Engineer: The target is a histidine kinase from Hyphomicrobiales, possibly just one domain of it: MGAHQVPSLIGTSEKVVDGQTVYPPKLLDLVHLSCQTFGDPELERDVLLLFLDQVESTGRALRATTSAVERGRLYHLVKGSARGVGAFQLAALAEDGEDDPQDDAHLAATLSAIEAVSSRVDELLAI

The starting design is a 79-residue minibinder: NSSSSIDRLQNLLRILFFPNMSESSVDRIVEIIKEYLNSPEAIRTFLMDFLEKIEEEIEDDDEEYEEIRDYFLRRLFSQ

Here is the predicted structure of the unmutated complex.
Amino acid sequence: MGAHQVPSLIGTSEKVVDGQTVYPPKLLDLVHLSCQTFGDPELERDVLLLFLDQVESTGRALRATTSAVERGRLYHLVKGSARGVGAFQLAALAEDGEDDPQDDAHLAATLSAIEAVSSRVDELLAI
Amino acid sequence: NSSSSIDRLQNLLRILFFPNMSESSVDRIVEIIKEYLNSPEAIRTFLMDFLEKIEEEIEDDDEEYEEIRDYFLRRLFSQ
Repeated sequence: MGAHQVPSLIGTSEKVVDGQTVYPPKLLDLVHLSCQTFGDPELERDVLLLFLDQVESTGRALRATTSAVERGRLYHLVKGSARGVGAFQLAALAEDGEDDPQDDAHLAATLSAIEAVSSRVDELLAI
Repeated sequence: NSSSSIDRLQNLLRILFFPNMSESSVDRIVEIIKEYLNSPEAIRTFLMDFLEKIEEEIEDDDEEYEEIRDYFLRRLFSQ
């Protein structure tokens, strides 16, 4: 195997593929987050820890409720938190849910997106 | 950090705190505030504005909020 360079990598800009768009569904816009946190890595970590606790708690409440009114309130909270840290796809899905809280497809999409963003945050924090 | 940067931090922390106002989230925010603000006066000004904005969104007589507010104040000012 040839020589390998170990880049110090970071998020990536891959775009493969097969006529399909690719990879970068920006689960978390790190440029936005850095602007909010002064480019300070320790502050970014602290903010992400707070976000993780909040979004996972709100996701559990979303999963547990059967009330469309309560779903709407919880979607609104997810939308705000997600916009704050730069999870803009999650925020858009939560906005869709807020606009039609009885639609279980929106609920499933938002819960799946919370899980994806949480996993991305876990990856960033484990470094 | 500039004062406009501190305003952005306050807004971000408020947005993240509001969905689940728990003692553990207070503890995290207290550590952030103490690390990034320079003086007791700055801390007091930050906290008062932070809580005022939250209170604009809270129903009157919210006992859970009142308990969390008291906890927040104790953690920042009672030592």

Where do they meet?

Analyst: On a mostly helical face of the target. Binder helix 1 lies along target Phe38, Leu43, Val47, Phe51 and the stretch from Gly80 to Val85. The following binder loop reaches target Gln54, Ser57 and Leu77, while helix 2 runs past target Asp40, Glu42, Asp46 and Leu50. All structures and binding effects here come from prediction, not measurement. Each mutant is compared with the reference, the best design so far.

Engineer: What does E35R do in helix 2?

Analyst: It is predicted to improve binding. Binder Glu35 sits close to the like charges of target Glu42 and Asp46. Arginine instead forms a salt bridge with target Asp40 and rests against Glu42, so the gain probably comes from turning repulsion into attraction. Binder Ser22 also picks up a hydrogen bond to target Asp53. This mutant becomes the reference.

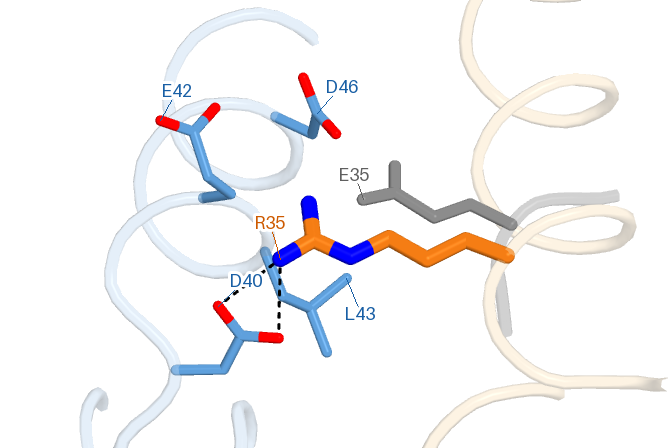
E35R is shown with target Asp40, Glu42, Leu43 and Asp46, with the old side chain gray, the new one orange and target residues blue. Only one of the repeated predictions is pictured each time, with dashes for its possible hydrogen bonds; some don't hold up in repeat predictions, and the text doesn't count them.

Engineer: And L12I in helix 1, together with R35M?

Analyst: That pair brings a large predicted loss. Binder Ile12 keeps leucine's contact with target Val47 but not with Gly84, and neutral Met35 gives up the salt bridge without finding a steady partner. The binder also shifts position, drawing its Asn1 and Leu9 off target Phe38. Either edit could be responsible, and neither is kept.

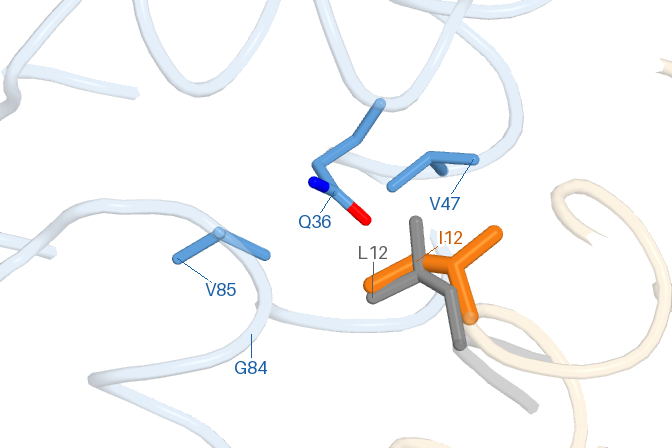
L12I is shown with target Gln36, Val47, Gly84 and Val85.

Engineer: How does L16K fare in helix 1?

Analyst: Predicted affinity falls sharply. Binder Leu16 nestles among target Val47, Leu50, Phe51, Ser81 and Val85, whereas lysine touches only Leu50 and Phe51. This largely hydrophobic pocket probably cannot repay the cost of taking a charge out of water.

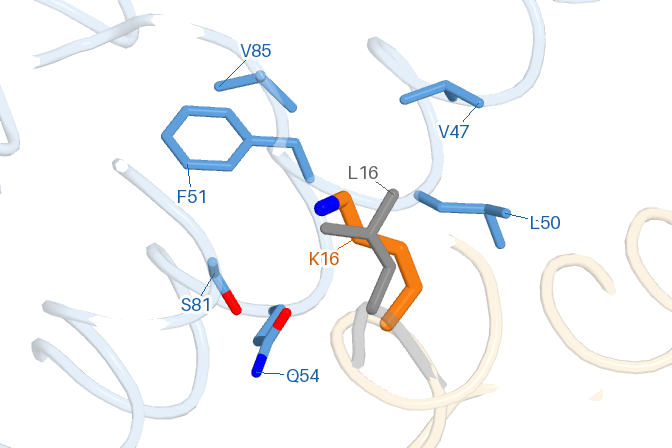
L16K is shown with target Val47, Leu50, Phe51, Gln54, Ser81 and Val85.

Engineer: What about R28F in helix 2?

Analyst: The mutant is expected to be a much weaker binder. In the reference, binder Arg28 lies against target Leu49 and Leu50 and forms a salt bridge with Asp46. Phenylalanine keeps the leucine contacts but loses Asp46, and the hydrogen bond from binder Ser22 to target Asp53 disappears too. A rigid ring seems a poor substitute for a flexible chain with a charged tip.

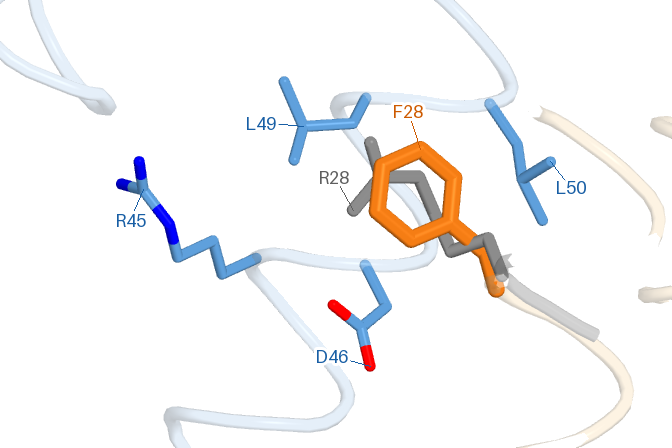
R28F is shown with target Arg45, Asp46, Leu49 and Leu50.

Engineer: And I32R, a turn further along?

Analyst: It is predicted to impair binding severely. Binder Ile32 fits against target Leu43 and Asp46. The mutant cannot be placed on the target with confidence, so its contacts are unknown. Compact hydrophobic packing may matter more here than a positive charge, despite the acid nearby.

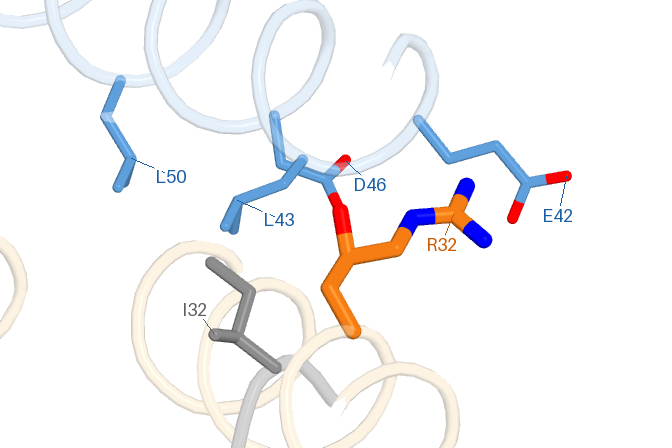
I32R is shown with target Glu42, Leu43, Asp46 and Leu50.

Engineer: What happens with L12M and R28Y together?

Analyst: Predicted affinity falls. Binder Met12 retains target Val47 and Gly84 and adds Gln36. Tyr28 covers the same target residues as arginine but cannot form the salt bridge. Meanwhile, binder Leu16 slips away from target Ser81 and Val85. The missing bridge and looser pocket could both contribute, though the edits cannot be judged separately.

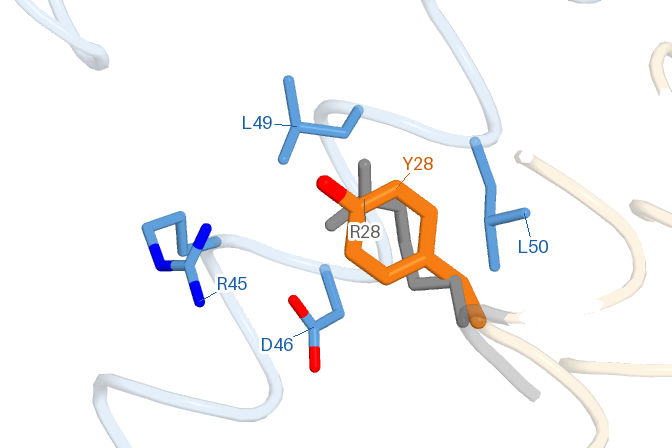
R28Y is shown with target Arg45, Asp46, Leu49 and Leu50.

Engineer: What about N1S, at the binder's amino terminus?

Analyst: Predicted binding is essentially unchanged. Binder Asn1 touches target Phe38, while the shorter serine has no lasting contact, which suggests that asparagine contributes little there. The reference still carries only E35R.

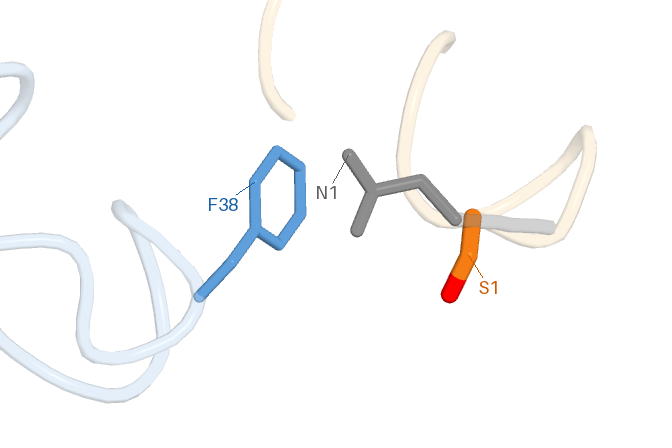
N1S is shown with target Phe38.

Engineer: How do I15V in helix 1 and R28K do as a pair?

Analyst: They give a predicted loss. Binder Val15 preserves isoleucine's backbone hydrogen bond to target Gln54 and also touches Gly80. Lys28 keeps the salt bridge to target Asp46 and the contact with Leu50, but leaves Leu49. Charge alone may not replace arginine's broader surface, although the smaller valine could also be the cause.

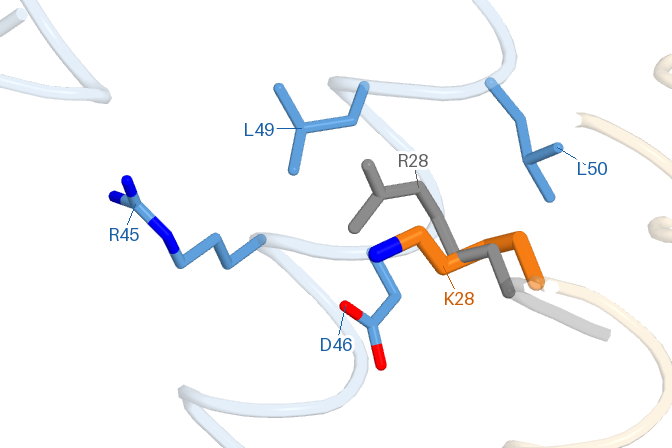
R28K is shown with target Arg45, Asp46, Leu49 and Leu50.

Engineer: What does L16H do?

Analyst: This mutant is expected to be a far weaker binder. Binder His16 touches target Leu50, Phe51 and Ser81 but loses leucine's contacts with Val47 and Val85. New contacts from binder Arg8 to target Cys35 and Phe38 do not make up for it. A flat, polar ring probably suits this greasy pocket poorly.

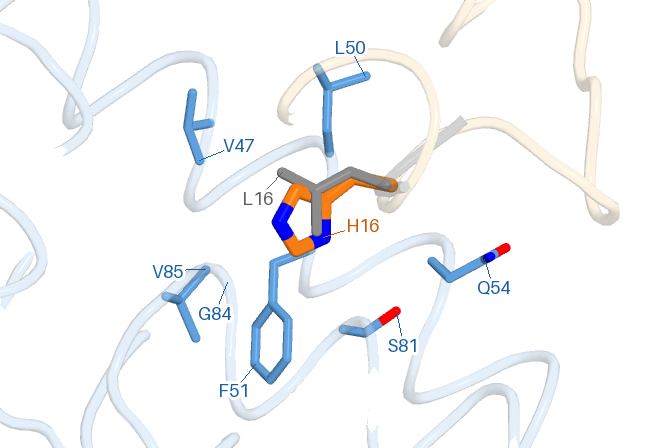
L16H is shown with target Val47, Leu50, Phe51, Gln54, Ser81, Gly84 and Val85.

Engineer: And L16I?

Analyst: It is predicted to impair binding, though less than lysine or histidine. Binder Ile16 holds target Val47 and Leu50 but misses Phe51, Ser81 and Val85. Binder Ser22 and Ser25 also lose their hydrogen bonds to target Asp53. Isoleucine matches leucine in size but branches nearer the backbone, so shape appears to count alongside hydrophobicity.

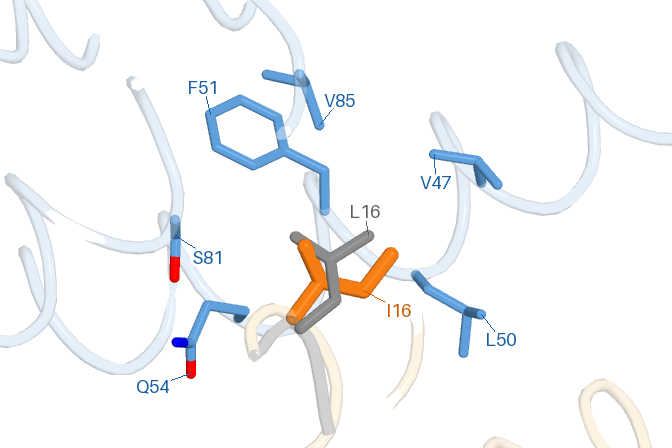
L16I is shown with target Val47, Leu50, Phe51, Gln54, Ser81 and Val85.

Engineer: What comes of S25F in helix 2?

Analyst: A large predicted loss. Binder Ser25 hydrogen-bonds to target Asp53, whereas phenylalanine merely leans on Asp53 and Leu50. The bonds from binder Ser22 to target Asp53 and from binder Ile15 to target Gln54 go as well. The bulky ring probably disturbs a close polar fit.

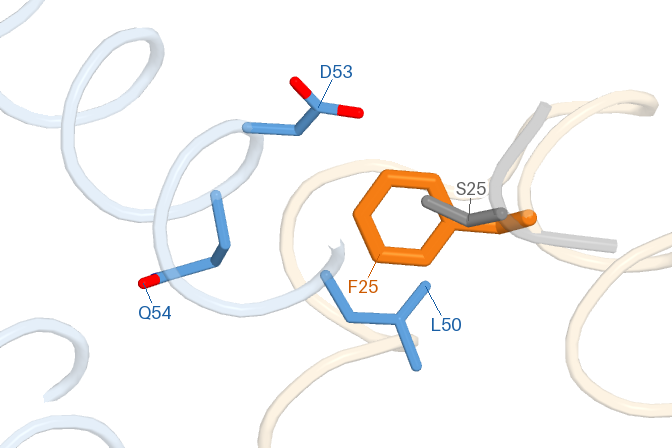
S25F is shown with target Leu50, Asp53 and Gln54.

Engineer: And S24P next door?

Analyst: Predicted affinity stays about level. Binder Ser24 only grazes target Asp53, and proline makes no steady contact, so there seems little to lose. Proline is also often tolerated near the start of a helix. The edit is not carried forward.

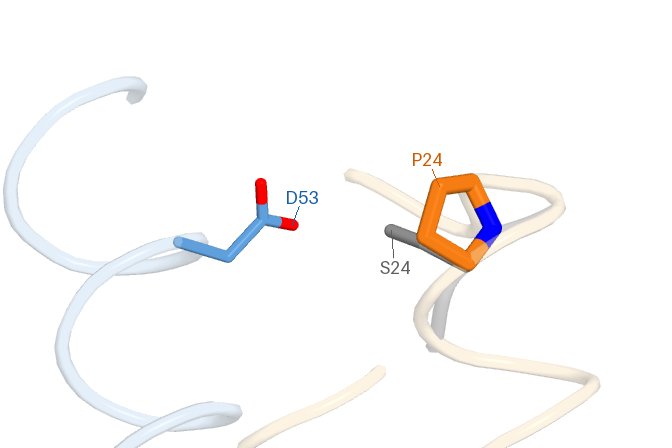
S24P is shown with target Asp53.

Engineer: What does R28D do?

Analyst: Predicted affinity drops. Binder Asp28 just brushes target Leu50, giving up arginine's salt bridge with Asp46 and its contact with Leu49. A short acid seems ill suited to both jobs. Yet the loss is milder than with phenylalanine, an order the contacts do not explain.

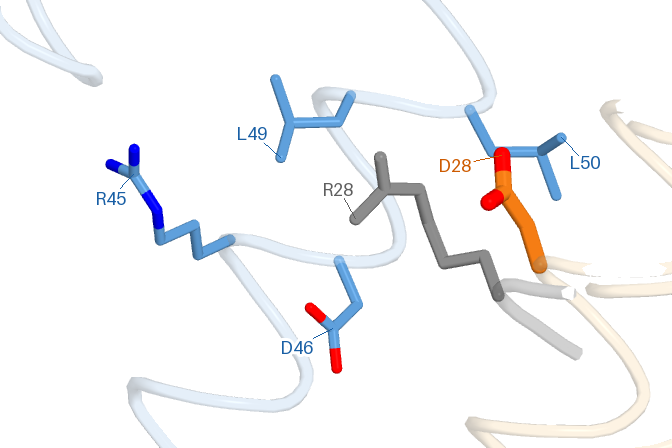
R28D is shown with target Arg45, Asp46, Leu49 and Leu50.

Engineer: How about N1M with S5E in helix 1?

Analyst: The pair gives a predicted gain. Both binder positions touch target Phe38 before and after, so the contacts alone offer no reason. Longer side chains may cover the ring better, or glutamate may steady the start of the helix, but neither edit can claim the credit alone. Both join E35R in the new reference.

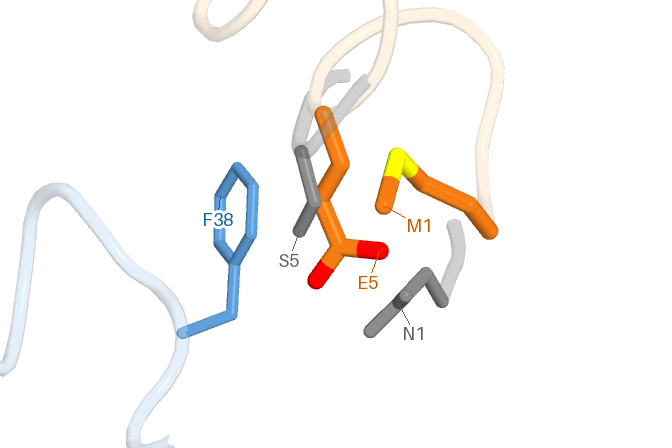
N1M and S5E are shown with target Phe38.

Engineer: And I15Y with N20Y, in the connecting loop?

Analyst: Together they are predicted to impair binding greatly. In the reference, binder Ile15 sits on target Gly80 and bonds through its backbone to Gln54, while binder Asn20 hydrogen-bonds to target Asp53 and Ser57. No reliable placement emerges for the mutant. Tyrosine might crowd the glycine, disrupt the loop's hydrogen bonds, or both.

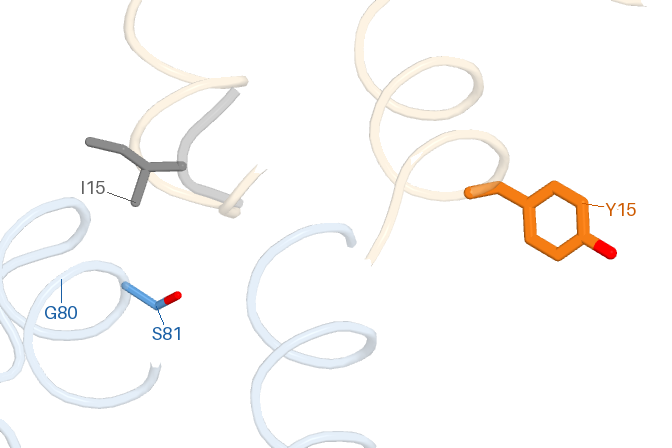
I15Y is shown with target Gly80 and Ser81, with the mutant laid onto the earlier design's pose.

Engineer: What about F18L in that loop, with R28V?

Analyst: The mutant is expected to be a weaker binder. Binder Leu18 lacks the backbone hydrogen bond that Phe18 makes to target Gln54, and Ile15 loses its own bond there. Binder Val28 touches target Asp46 and Leu50, but without the salt bridge or Leu49. The loss fits the other replacements of Arg28, though F18L may share in it.

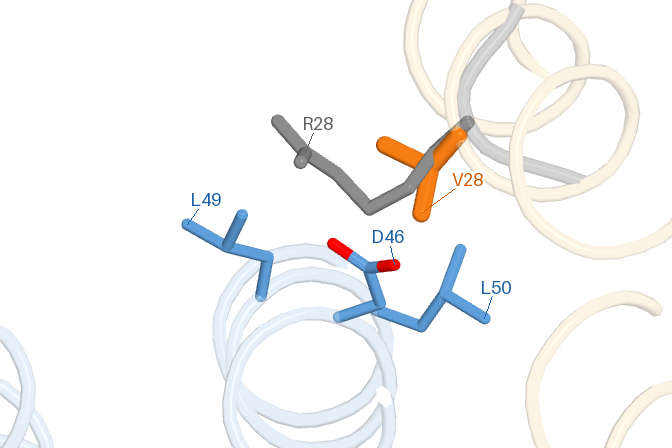
R28V is shown with target Asp46, Leu49 and Leu50.

Engineer: Which design comes out best overall?

Analyst: The one carrying N1M, S5E and E35R. It is expected to be a much stronger binder than the start, and its interface is predicted with confidence. In this model, binder Arg35 forms its salt bridges with target Glu42 and Asp46.

Its sequence is: MSSSEIDRLQNLLRILFFPNMSESSVDRIVEIIKRYLNSPEAIRTFLMDFLEKIEEEIEDDDEEYEEIRDYFLRRLFSQ

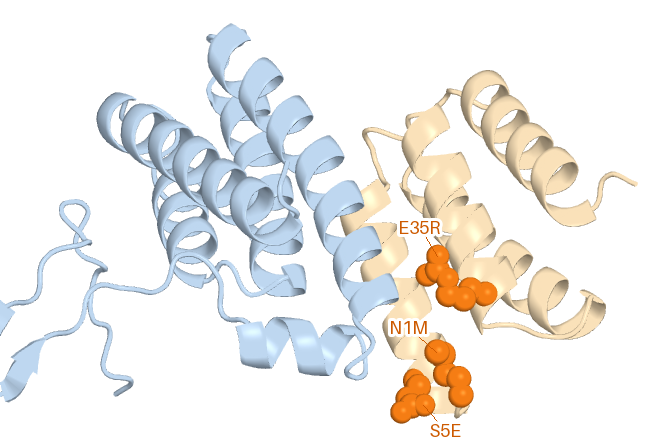
The whole final complex is shown with the target pale blue, the binder pale orange and the side chains that differ from the start as orange spheres.

Engineer: So what does this target want from a binder?

Analyst: The predictions favor a well-fitted hydrophobic core: binder Leu16 in the pocket around target Val47, Phe51 and Val85, Leu12 beside it, and Ile32 against target Leu43. Along the target's acidic edge, they favor arginine at binder positions 35 and 28, the latter both pairing with target Asp46 and covering Leu49 and Leu50. Small polar side chains at binder positions 20, 22 and 25 supply hydrogen bonds to target Asp53, and Met1 with Glu5 is favored as a pair beside target Phe38.

They argue against positive charge at binder positions 16 and 32, a polar ring or early branching at 16, acids at 28 or 35, aromatic rings at 25 or 28, and tyrosines at 15 and 20 together.